# Designing a minibinder against a DUF2835 domain

Exposed hydrophobic side chains are favorable to bury, while charged groups are costly to strip of water unless they find partners. The site considered here, on a DUF2835 domain-containing protein from Gammaproteobacteria, presented both kinds side by side. Every structure and effect below was computed by a predictive model, and none was measured.

Target sequence: MRDYILDLFITPEELLRYYSGEVVTVVARSRSGVTVRFAARHLRKHVTSSGIRGTFRLTTDDQNRFIALDSL

Starting 92-residue minibinder: GESEDEVYERLDRYARQIFRLIERIRAEGRVDRELIREIERKLAEMERYARRHNNEAVRNFSRFLANELKRKLREVIEEARGRRRGRRRRRR

Here is the predicted structure of the unmutated complex.
Amino acid sequence: MRDYILDLFITPEELLRYYSGEVVTVVARSRSGVTVRFAARHLRKHVTSSGIRGTFRLTTDDQNRFIALDSL
Amino acid sequence: GESEDEVYERLDRYARQIFRLIERIRAEGRVDRELIREIERKLAEMERYARRHNNEAVRNFSRFLANELKRKLREVIEEARGRRRGRRRRRR
Repeated sequence: MRDYILDLFITPEELLRYYSGEVVTVVARSRSGVTVRFAARHLRKHVTSSGIRGTFRLTTDDQNRFIALDSL
Repeated sequence: GESEDEVYERLDRYARQIFRLIERIRAEGRVDRELIREIERKLAEMERYARRHNNEAVRNFSRFLANELKRKLREVIEEARGRRRGRRRRRR
């Protein structure tokens, strides 16, 4: 199991592009400087009226496959 | 029953359909009341579908989609109205 701490700031307009079908992958940089990628579908449960704003824990297996995204 | 993933996929499908209709108004460059009515029907369908699921995250996501799509619709309608009314072609 690997954890990455992500500070995400995604505007509502940018988020709509994910779900209108234009973009499917989120690319983010962790606080440790590692670039991580995960499917945008995993953001859906964290969406608010202000988009995505906050700190998240991305959990992957040892092969960097997605396990969980949790709000901190 | 439907899995949570299937519900989110259906909401994504609603969003794509509605977004495409909104962009059609922009492409036509006029206030198309039939398209607006269809968009409003689909928005209502999406929200009603989301409310059937006792799941706060699903309802939050549907509300987000509806708010942003309605905002986009208002923007596109104003563009169409302003284009007709605010045409400024200076020609001496």

The target offered helical P12, L15, L16 and Y19, loop residue V47, and the basic pair R44 and K45. The binder faced them with helices 1 and 3. Each candidate was made from, and compared with, the best design so far, called the parent sequence.

## Candidate 1: F19Y

Predicted binding after F19Y remained comparable. On helix 1, tyrosine lay against the target's L16 and S20 just as phenylalanine had, and its hydroxyl found no hydrogen-bond partner on the target. The parent sequence was kept.

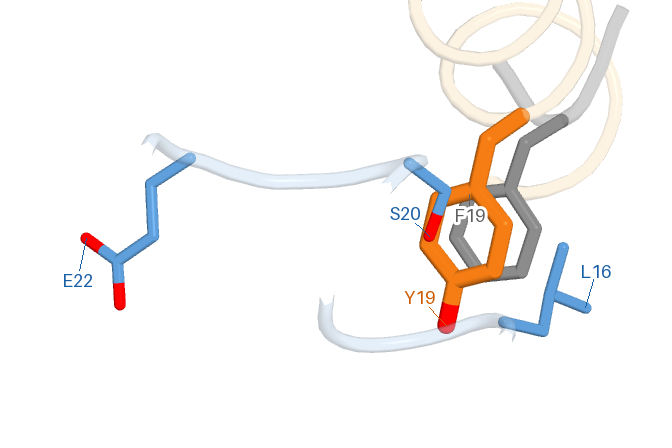
F19Y beside target L16, S20 and E22, with the old side chain gray, the new one orange and target residues blue. Dashes in these pictures mark polar contacts in a single prediction; the text counts only contacts that most of the models share.

## Candidate 2: E4D+A57Q

E4D+A57Q seemed not to matter for modelled binding. Neither acid at binder position 4 made steady contact with the target, and glutamine at 57, on helix 3, touched target K45 as alanine had. Neither edit was retained.

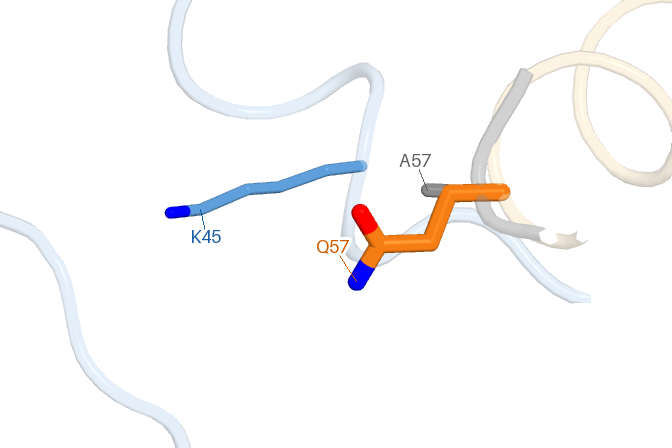
A57Q beside target K45.

## Candidate 3: F61Y+F64Q

After F61Y+F64Q, the binder was expected to bind more loosely. On helix 3, F61 had rested against target Y19, R44 and V47, and F64 against P12, L15 and V47. The variant could not be placed reliably. Adding polarity over this largely hydrophobic surface was a plausible cause, though neither edit could be singled out. Both were dropped.

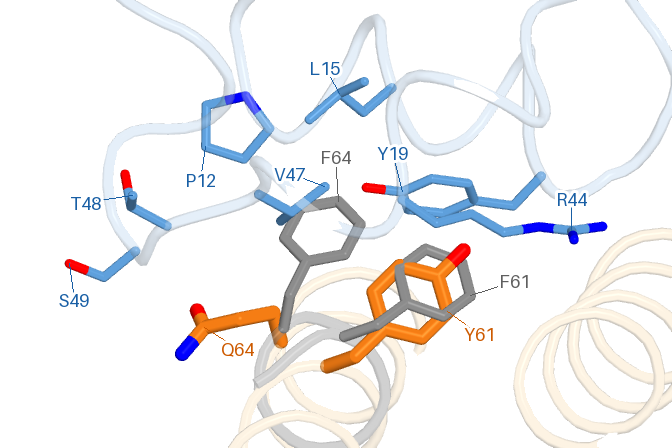
F61Y and F64Q with target P12, L15, Y19, R44 and V47 to S49.

## Candidate 4: N60I

The N60I complex was predicted to be tighter than that of the parent sequence. Asparagine on helix 3 had grazed target V47, and isoleucine grazed both V47 and T48. Elsewhere, binder L65 met target Y19, while A57 left K45. Such light contacts explained little, although isoleucine's greater hydrophobicity and helix preference may have helped. N60I was carried forward.

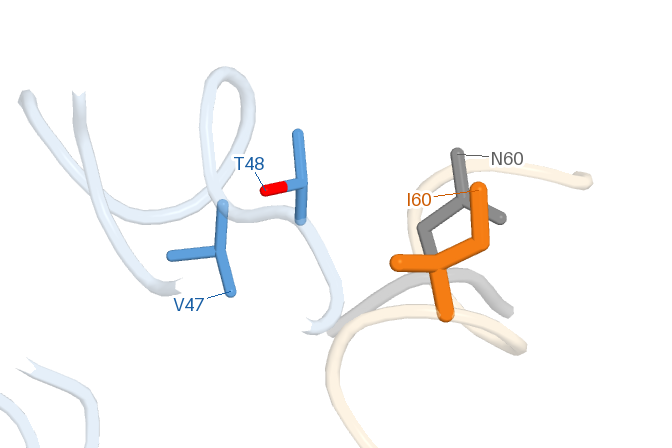
N60I beside target V47 and T48.

## Candidate 5: Y8E+R16F

Y8E+R16F greatly weakened predicted binding. On helix 1, Y8 had leaned on target R44, and R16 on S20 and G21. No dependable arrangement of the complex emerged, so the new contacts were unknown and the two effects could not be separated. The parent sequence stood.

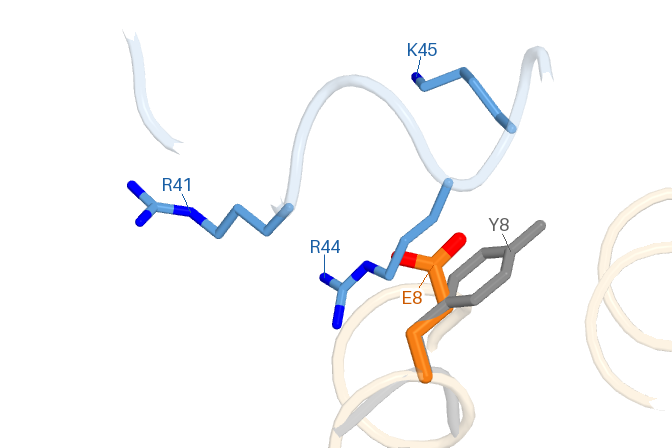
Y8E, overlaid on the earlier design's pose, with target R41, R44 and K45.

## Candidate 6: Y8D

Computed binding after Y8D deteriorated sharply, again without a trustworthy pose. An acid might seem a natural partner for target R44, but arginine also offers a flat group and an aliphatic stem for a ring to cover. Losing that cover could explain both this result and the previous one. The binder kept Y8.

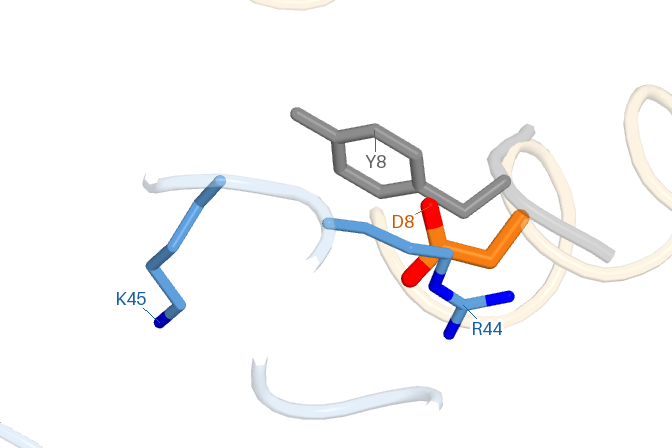
Y8D, overlaid on the earlier design's pose, with target R44 and K45.

## Candidate 7: E68P

E68P seemed to hurt modelled binding badly. Proline still touched target P12 and L16, as glutamate had, but binder R16 lost S20 and G21 while D12 gained target Y19. Proline lacks a backbone amide hydrogen and may have distorted helix 3, shifting the interface. It was discarded.

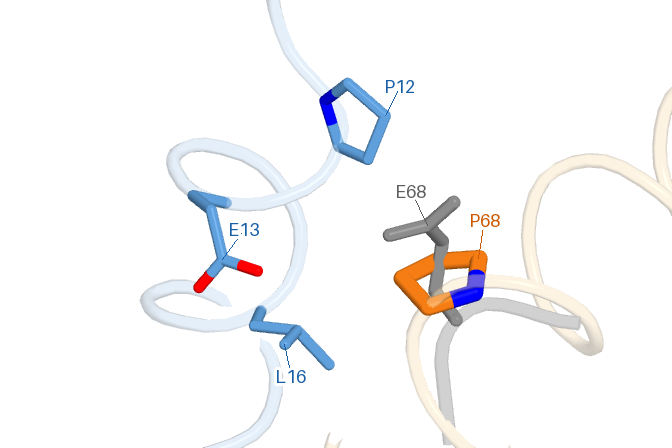
E68P beside target P12, E13 and L16.

## Candidate 8: F64Y+E68F

After F64Y+E68F, the binder was expected to bind far more loosely. Y64 kept the old contacts, added target L16 and hydrogen-bonded to the backbone of P12, whereas F68 held L16 but lost P12. Binder A15 gained target Y19, but R16 lost S20 and G21, and L69 lost L16. The added bulk may have displaced the helices at a cost the hydrogen bond could not repay. Neither edit was kept.

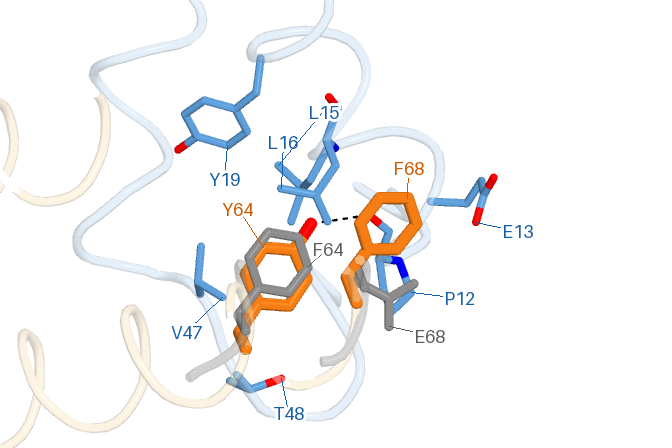
F64Y and E68F with target P12, E13, L15, L16, Y19, V47 and T48.

## Candidate 9: R16F+N67R

The R16F+N67R variant formed a tighter predicted complex than the parent sequence. Binder position 16 moved from target S20 and G21 to the aromatic Y18 and Y19. On helix 3, where N67 had made no lasting contact, the longer arginine reached target S49 and hydrogen-bonded to its backbone. Binder D12 also gained packing against target Y19 and R44.

Either edit could have supplied the benefit, and both were carried forward. The tolerance of F16 here pointed further toward Y8E as the problem in candidate 5.

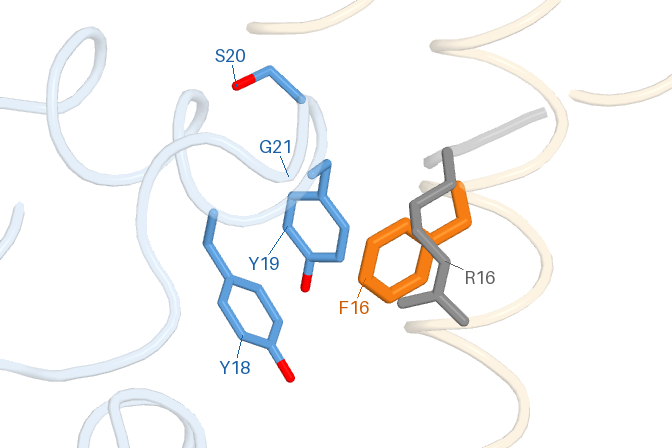
R16F beside target Y18, Y19, S20 and G21.

## Candidate 10: E9N+F19Y

E9N+F19Y improved predicted binding. On helix 1, position 9 exchanged a salt bridge with target R44 for a hydrogen bond, while binder Y19 kept phenylalanine's contacts with target L16, Y19 and S20. The earlier neutrality of F19Y hinted that E9N mattered more, but the background had changed, and the contacts gave no clear explanation. Both edits entered the parent sequence.

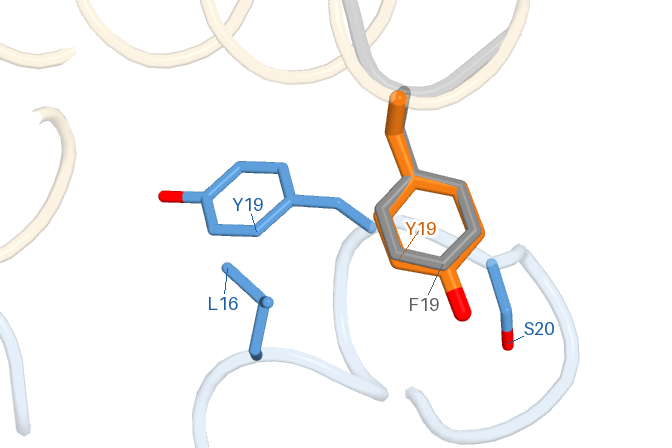
F19Y beside target L16, Y19 and S20.

## Candidate 11: E4L+F16L

Computed binding after E4L+F16L fell steeply. Binder E4 had by now formed a salt bridge with target K45, which leucine could not replace. At binder position 16, phenylalanine had only brushed target Y19 and G21, and leucine brushed Y19 and S20. Binder K72 also lost target L16. The missing charge pair was one plausible cause, but it was not isolated. Both edits were dropped.

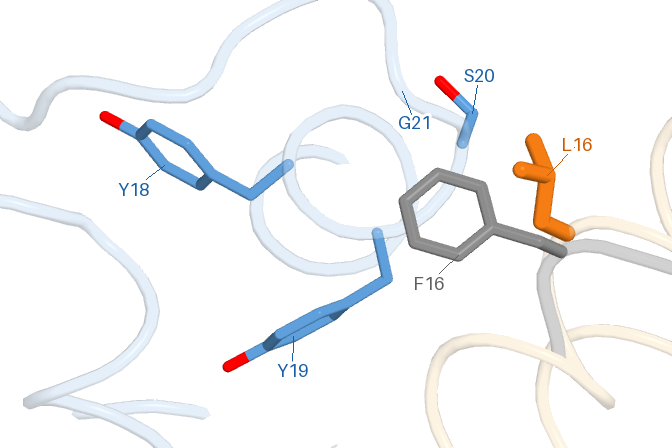
F16L beside target Y18, Y19, S20 and G21.

## Candidate 12: F16R+F61Y

F16R+F61Y appeared very harmful to modelled binding. The restored arginine lay against target S20, and Y61 added target Y19 to its contacts with R44 and V47. However, the binder lost its E4 salt bridge to K45, the packing of D12 on R44, and that of K72 on L16. Either edit might have unsettled the fit, and the parent sequence stayed.

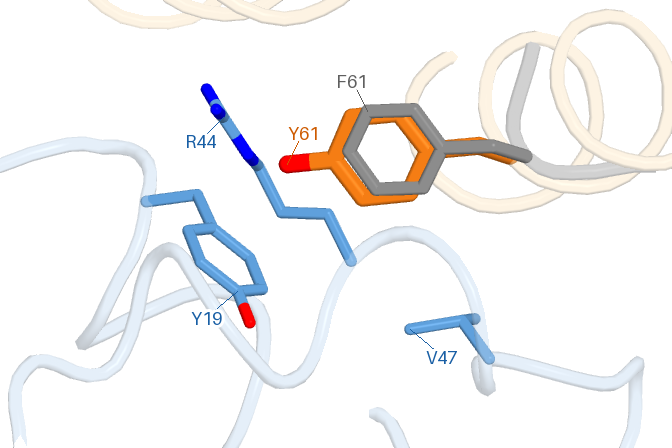
F61Y beside target Y19, R44 and V47.

## Candidate 13: L69F

After L69F, the binder was expected to bind much as before. Both side chains met target L16 from helix 3, suggesting room for a larger hydrophobic group but no reward for it. Leucine was retained.

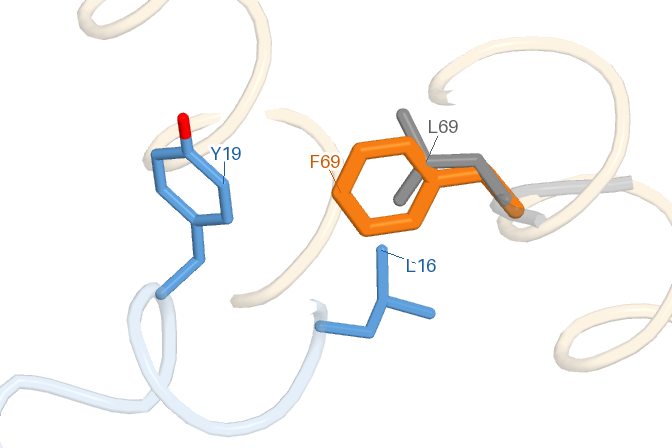
L69F beside target L16 and Y19.

## Candidate 14: E68D

The E68D complex was predicted to be looser than that of the parent sequence. Aspartate preserved the charge and the contact with target L16 but no longer reached P12. Glutamate's extra methylene and stronger helix preference probably both counted, the latter consistent with the proline result. E68 stayed.

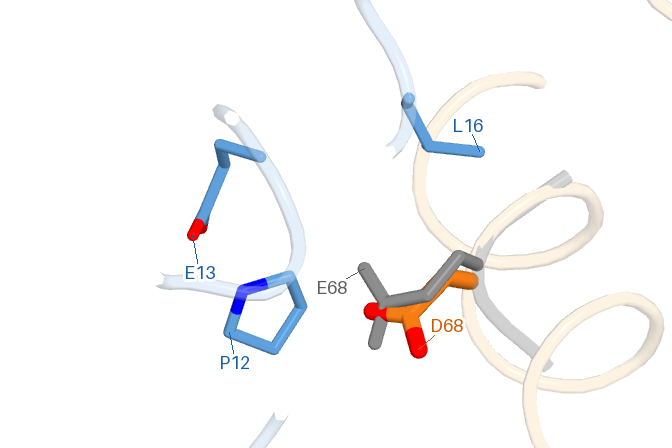
E68D beside target P12, E13 and L16.

## Candidate 15: I60S+F61Y

I60S+F61Y greatly weakened predicted binding. Serine replaced isoleucine's light contacts with a hydrogen bond to the backbone of target V47, and Y61 again added target Y19. Once more, binder D12 lost its packing on R44 and K72 lost L16. These repeated losses suggested that the hydroxyl at 61 fitted poorly, although F61Y was never tested alone and the helpful I60 was also gone. Neither edit was kept.

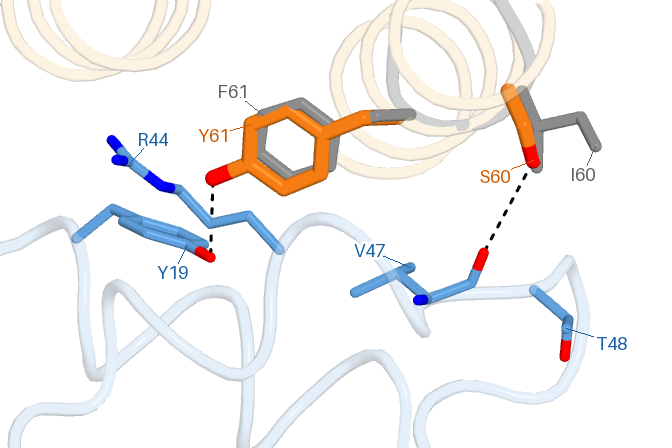
I60S and F61Y with target Y19, R44, V47 and T48.

## Candidate 16: R48A+K72L

Computed binding after R48A+K72L was about unchanged. Binder position 48, on helix 2, made no steady target contact with either residue. On helix 3, leucine at 72 touched target L16 as lysine had, suggesting that a hydrocarbon chain sufficed there. The parent sequence was kept.

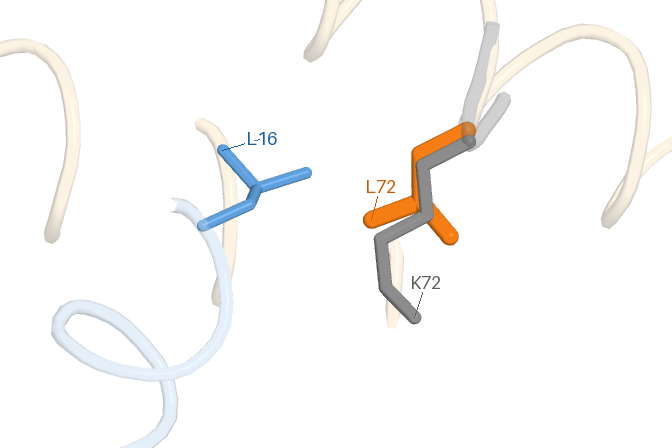
K72L beside target L16.

## Candidate 17: Y8F+N9D

Y8F+N9D seemed to make little difference to modelled binding. F8 preserved the packing against target R44 and K45 and the backbone hydrogen bond to R44, so the tyrosine hydroxyl appeared dispensable. D9 replaced asparagine's hydrogen bond with salt bridges to target R41 and R44, without evident gain, perhaps because of the cost of shedding water. Neither edit was adopted.

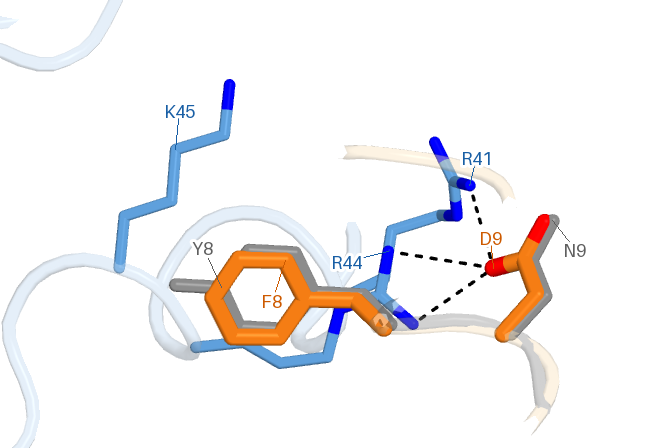
Y8F and N9D with target R41, R44 and K45.

## The resulting design

The best design was candidate 10, which carried E9N+R16F+F19Y+N60I+N67R. Its interface was modelled with confidence, and its predicted binding was far better than that of the starting design.

Final sequence: GESEDEVYNRLDRYAFQIYRLIERIRAEGRVDRELIREIERKLAEMERYARRHNNEAVRIFSRFLARELKRKLREVIEEARGRRRGRRRRRR

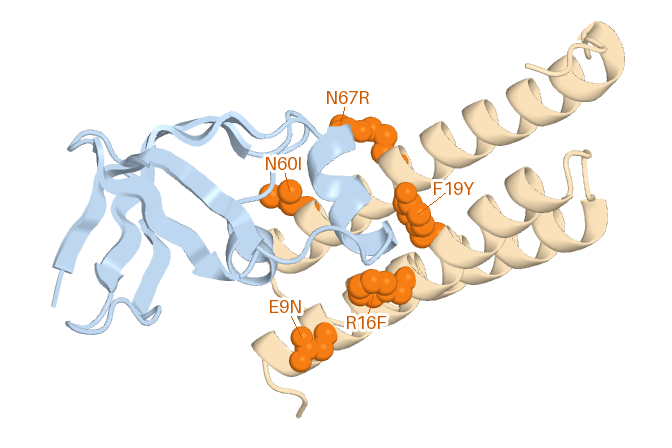
The final complex, with the target pale blue, the binder pale orange and side chains that differ from the start as orange spheres.

## What this target wants from a binder

Around target R44 and K45, the predictions favored an aromatic ring at binder position 8 with polar partners nearby: E4 for K45, and D12 and a short asparagine or aspartate at 9 for R44.

Over target P12, L15, L16, Y19 and V47, they favored phenylalanines at binder positions 61 and 64, glutamate at 68, an aromatic at 19, and hydrophobic surface at 65, 69 and 72. At the edges, they favored isoleucine at 60 and the pairing of F16 with R67, which reached the backbone of target S49.

The predictions argued against an acid at 8, against proline or aspartate at 68 and, on evidence from paired edits only, against added polarity at 61 or 64 and a bulky ring at 68. A new hydrogen bond or salt bridge did not guarantee better predicted binding, especially when existing packing was lost.